This site on eL30x, a large ribosomal subunit protein from Arabidopsis thaliana, poses a problem of mixed chemistry. Its largely helical surface places leucine, methionine and tyrosine side chains among charged and polar ones, so a binder must cover the nonpolar patches while accommodating their neighbors. All structures here are computed, and every reported effect rests on a structure prediction model's score for the interface, not on measurement.

Target sequence: MVAEKKAKKSHEGINSRLALVMKSGKYTLGYKSVLKSLRSSKGKLILISSNCPPLRRSEIEYYAMLAKVGVHRYNGNNVDLGTACGKYFRVSCLSIVDPGDSDIIKTLPGDQ

Starting binder, a 74-residue minibinder: NDDEDDEDEDEDLDEEDEEYLEFNEPYGLKSARRMKKATKKHAKNEKVQRLFKRFLRIFKKYFPEAAAEVLAEQ

Each trial is compared with the parent sequence, meaning the best design up to that point.

In trial 1, L13V+R54Q+F59L leaves predicted affinity about level. Binder position 13, in a loop, loses its packing on target R90. In helix 3, Q54 gives up a salt bridge with target E61 but also removes a positive charge from near target R57 and R73, while binder L59 covers target L55 as the phenylalanine did. The pose shifts, and gains and losses may cancel.

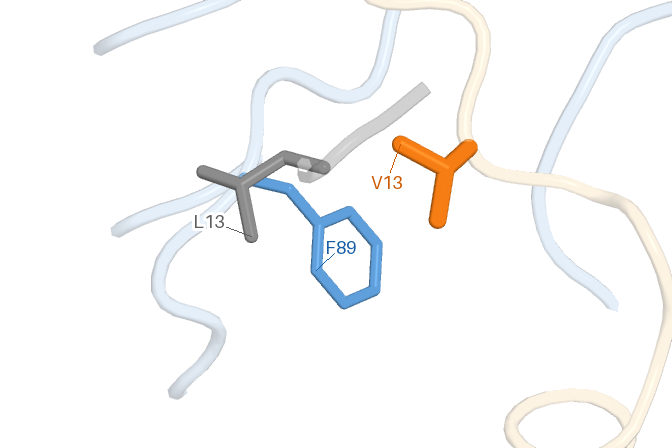
L13V near target F89, with the old binder laid onto the new pose; in close-ups the old side chain is gray, the new one orange and target residues blue. Only one of the repeated predictions is pictured each time, with dashes for its possible hydrogen bonds; the text goes by what most predictions agree on, which may be fewer bonds.

Trial 2 makes Y27E in helix 2, and the predicted effect is neutral. The tyrosine packs against target Y31, whereas the glutamate finds no steady partner. In the shifted pose, binder R54 loses both its salt bridge with target E61 and its proximity to target R73. The aromatic contact at position 27 appears dispensable.

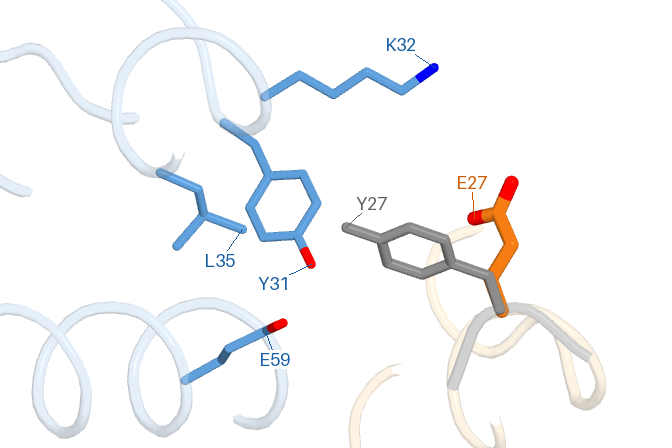
Y27E with target Y31, K32, L35 and E59.

With M35Y in trial 3, predicted affinity falls sharply. Binder M35, in helix 2, lies against target E59, Y62 and Y63, and its backbone hydrogen-bonds to that Y62. The variant cannot be placed on the target with confidence, so there are no new contacts to inspect. A broad, rigid ring may not fit a space that methionine can bend into.

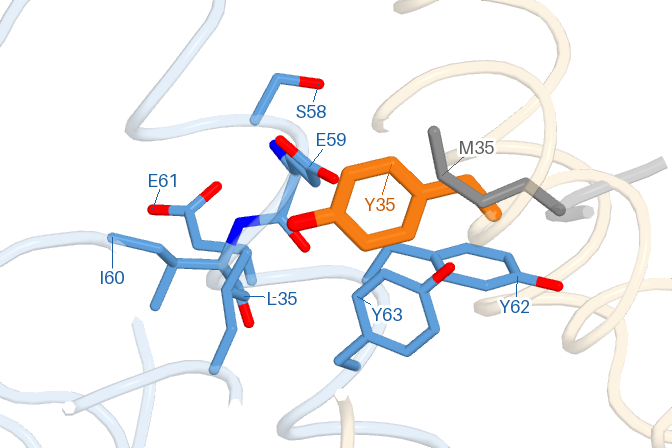
M35Y laid onto the earlier design's pose, near target E59, Y62 and Y63.

Trial 4, M35P, is far inferior by the score and likewise yields no reliable complex. Proline lacks the reach of methionine and has no amide hydrogen to donate within the helix, so it plausibly both removes the packing and distorts helix 2.

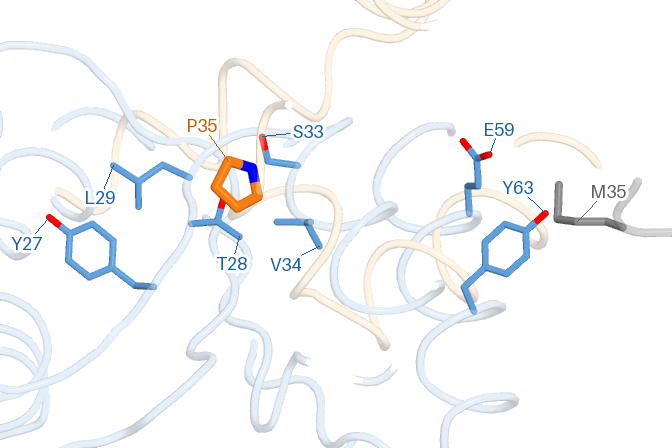
M35P laid onto the earlier design's pose, with target residues including E59 and Y63.

For S31D+M35Y+L51Q in trial 5, the predicted effect is strongly negative. The binding geometry is again uncertain. Aspartate replaces a serine that hydrogen-bonds to target E59, risking repulsion, and glutamine replaces a leucine resting on target Y62 and M65. Because M35Y alone causes a large loss, the other changes cannot be judged here.

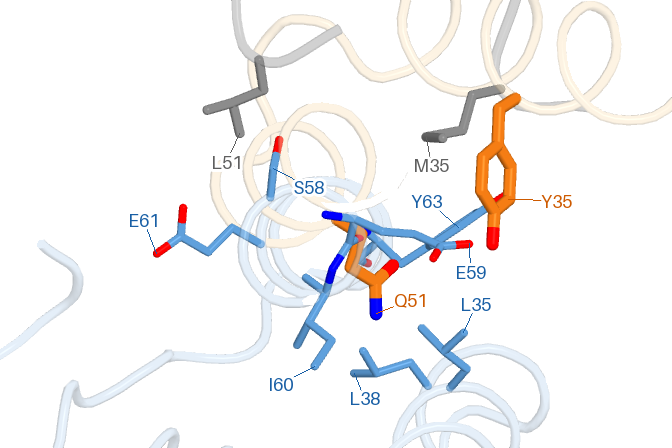
M35Y and L51Q laid onto the earlier design's pose, near target S58, E59, E61 and Y63.

Predicted affinity falls in trial 6, with E11D+F23M+L51M. Binder F23, in helix 1, packs on target Y31 and L55, and methionine keeps neither contact. In helix 3, binder M51 touches target E61 and Y62 instead of Y62 and M65, while D11 in the binder's loop only grazes target F89. Lost nonpolar coverage is a reasonable explanation, although no single change is isolated.

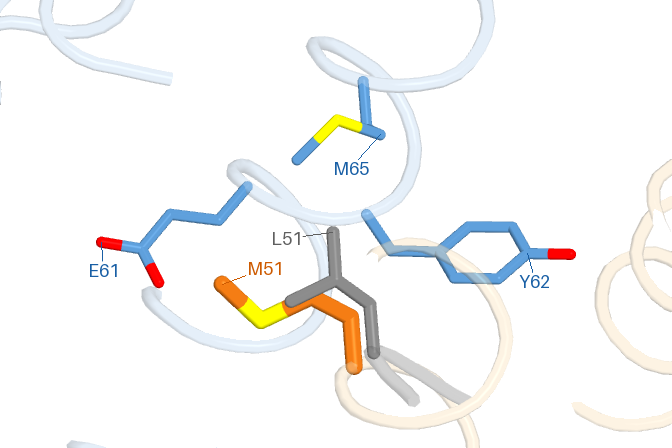
L51M with target E61, Y62 and M65.

Trial 7 introduces L13F, which is comparable to the parent sequence by the score. The larger side chain does not keep the leucine's contact with target R90. As the pose moves, binder D17 forms a salt bridge with that arginine, possibly compensating.

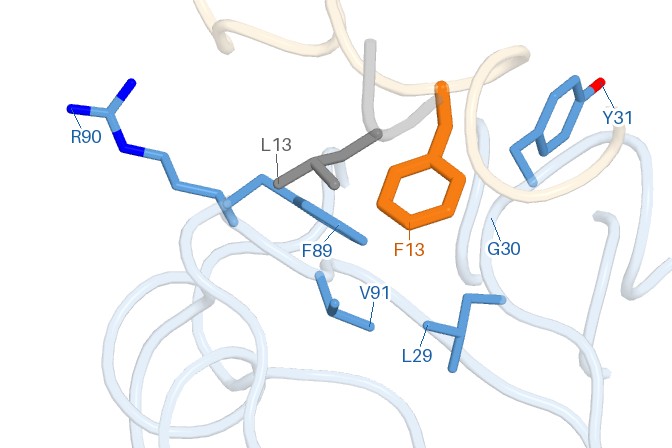
L13F with the old binder laid onto the new pose, near target Y31, F89 and R90.

The predicted effect of F55Q, in trial 8, is negative. Binder F55, in helix 3, packs across target L55, S58 and E59. Glutamine hydrogen-bonds to target S58 and to the backbone of target L55 and E59, but no longer packs on the leucine. The added hydrogen bonds apparently do not repay the loss of the ring, perhaps because polar groups must shed water to form them.

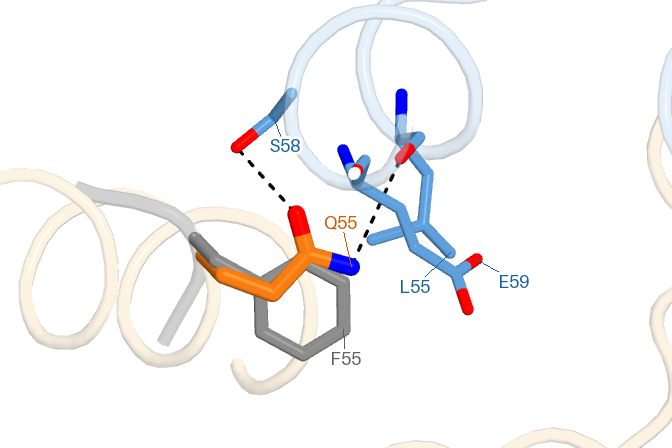
F55Q with target L55, S58 and E59.

In trial 9, L13A+E19F+R34E is inferior by the score. Binder A13 no longer reaches target R90, F19 in helix 1 gains packing on target P53, and position 34 only brushes target Y63 with either charge. The pose shifts, breaking the backbone hydrogen bond from binder F55 to target S58 and parting binder Y62 from target L55. These losses along helix 3 may outweigh the new contact.

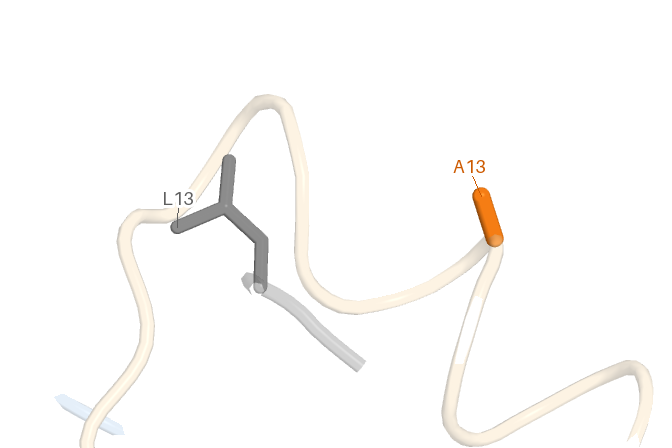
L13A with the old binder laid onto the new pose, with no target residue close enough to be drawn.

D12N, in trial 10, has no clear predicted effect. Neither side chain at this binder loop position holds a steady contact, so its charge seems to matter little. The shifted pose adds a backbone hydrogen bond from binder E18 to target R56 without evident benefit.

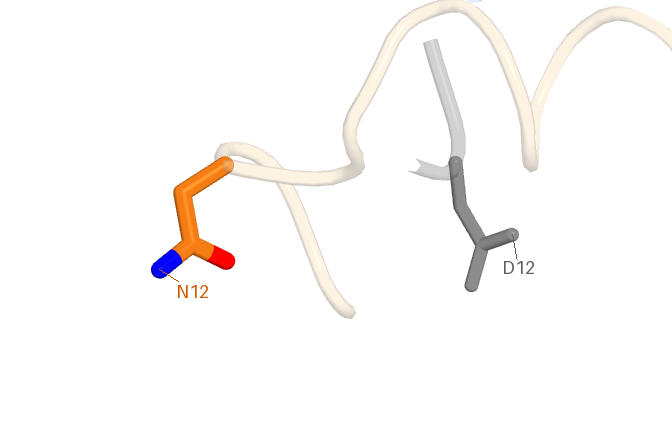
D12N with the old binder laid onto the new pose, with no target residue close enough to be drawn.

Trial 11 combines E19K+F23M+L51V, and predicted affinity falls. Binder position 19 stays off the target, V51 retains target Y62 and M65, and M23 again loses the packing on target Y31 and L55. The pose shifts with the same helix 3 losses as in trial 9. F23M is shared with trial 6 and is therefore suspect, but both trials also replace binder L51.

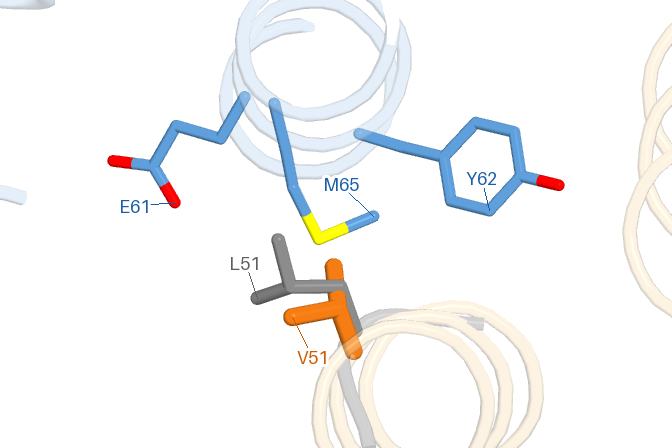
L51V with target E61, Y62 and M65.

For F55K in trial 12, predicted affinity falls steeply. No dependable pose emerges, even though target E59 might seem a natural partner for lysine. Together with F55Q, this suggests that a flexible chain with a polar tip substitutes poorly for a ring against target L55. A positive charge near target R56 and R57 could add to the cost.

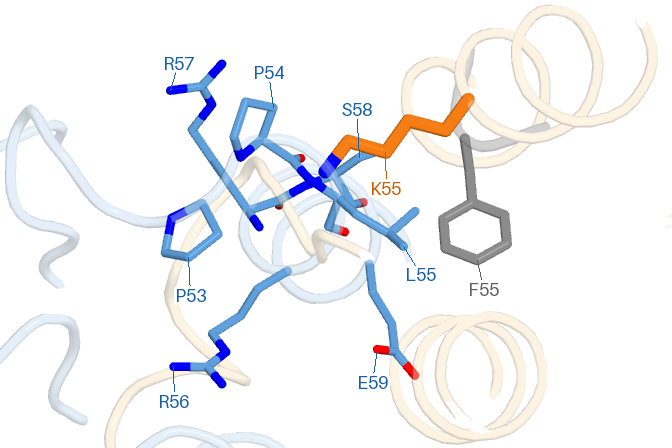
F55K laid onto the earlier design's pose, beside target P53 through E59.

Trial 13 makes S31R+V48A+F55H, and the predicted effect is positive. In helix 2, binder R31 replaces the serine's hydrogen bond to target E59 with packing and a salt bridge. Binder H55 keeps a flat ring against target L55, S58 and E59 and hydrogen-bonds to the serine. The smaller A48 in helix 3 touches target M65 instead of Y62 and L66, and the shifted pose brings binder A38 onto target Y62. Charge pairing and a polar ring both suit this surface chemically, but the credit cannot be divided. All three changes enter the parent sequence.

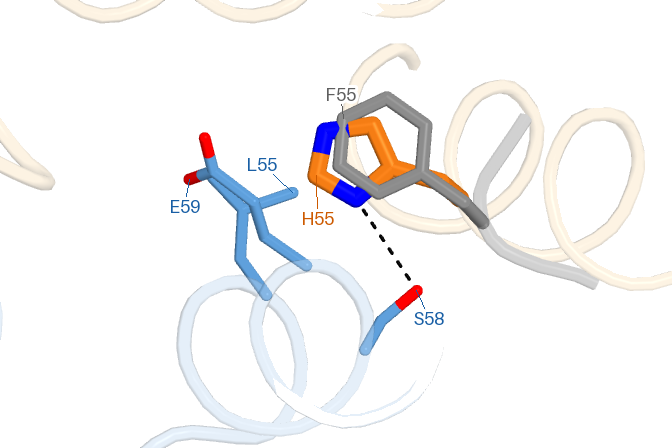
F55H with target L55, S58 and E59.

With G28Q in trial 14, predicted affinity rises. Glycine at this helix 2 position makes no steady contact, whereas glutamine packs on target L55, and binder E18 gains contact with target P53. The gain probably reflects fuller coverage of the leucine, and replacing glycine may also steady the helix. The change is carried forward.

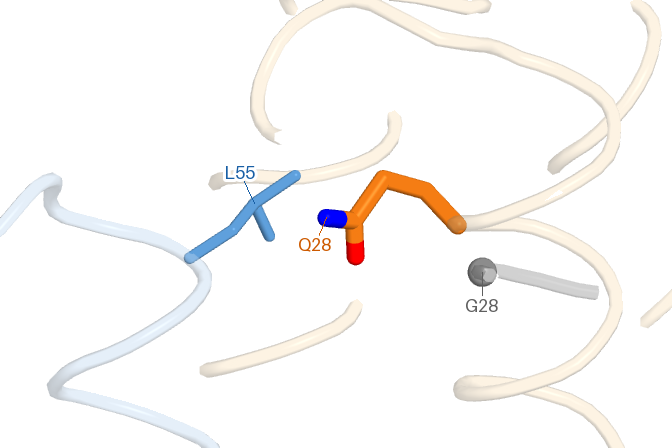
G28Q with target L55.

Trial 15, M35E, is far inferior by the score. The model finds no convincing arrangement of the two chains. Glutamate would put a negative charge beside target E59, where methionine packs between that residue and target Y62 and Y63. All three replacements at binder position 35 thus point to a need for a side chain that is long, pliable and nonpolar.

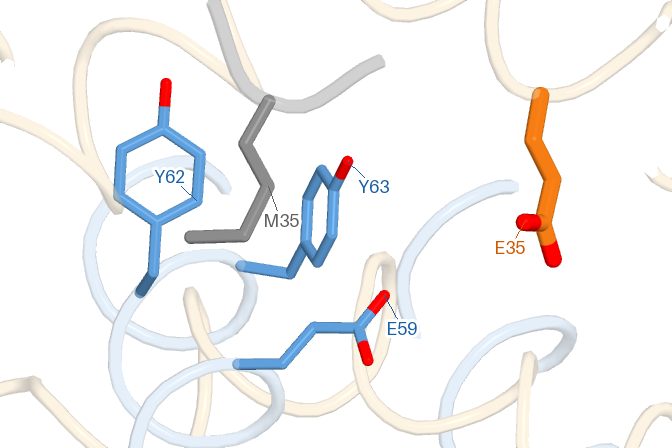
M35E laid onto the earlier design's pose, with target E59, Y62 and Y63.

Under E15P in trial 16, predicted affinity is essentially unchanged. This helix 1 position loses its hydrogen bond to target S92, and the proline merely skims target R90. Binder K47 gains a hydrogen bond to the backbone of target Q112. The S92 bond seems either minor or offset, and the parent sequence keeps E15.

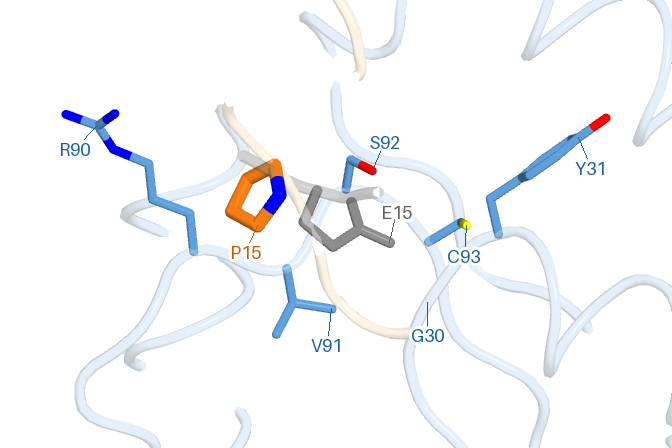
E15P with target residues including R90, V91 and S92.

In trial 17, A48F is inferior by the score. In the current parent sequence, binder A48 sits only lightly against target Y62, M65 and L66, while phenylalanine packs on M65 and L66. The contacts alone do not explain the decline, though the bulky ring may hinder close approach of the helices.

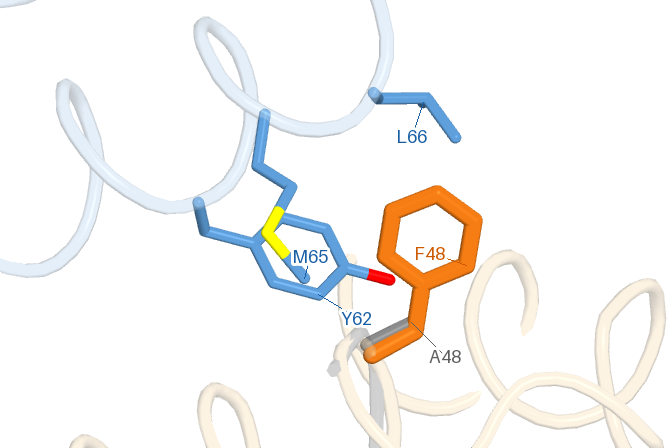
A48F with target Y62, M65 and L66.

The best design overall is that of trial 14, carrying G28Q+S31R+V48A+F55H. It is far superior to the start by the score, and its interface is predicted with confidence.

Final sequence: NDDEDDEDEDEDLDEEDEEYLEFNEPYQLKRARRMKKATKKHAKNEKAQRLFKRHLRIFKKYFPEAAAEVLAEQ

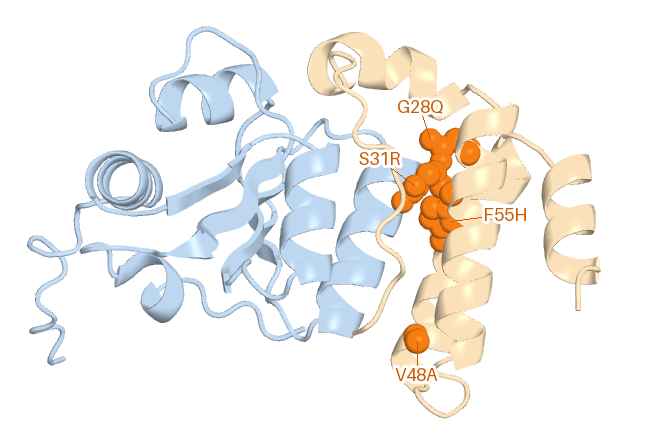
The whole final complex, with the target pale blue, the binder pale orange and side chains that differ from the start as orange spheres.

The predictions favor a binder whose helices 2 and 3 cover the target's helical stretch from P54 to L66. The clearest requirements are methionine at binder position 35, against target E59, Y62 and Y63, and a ring at binder position 55, histidine or phenylalanine, against target L55 and S58. Glutamine at binder position 28 adds to the coverage of target L55 given by binder I58, F59 and Y62. Arginine at binder position 31, paired with target E59, and alanine at 48 belong to the favored combination, though neither is tested alone. Binder L51, on target Y62 and M65, and binder F23 are prudent to retain, on less direct evidence.

The predictions disfavor tyrosine, proline or glutamate at binder position 35, glutamine or lysine at 55, and phenylalanine at 48. Binder positions 12, 13, 15 and 27 tolerate the single changes tried without gaining from them. Close fit around target L55, E59 and Y62 appears to matter more than added bulk or additional hydrogen bonds.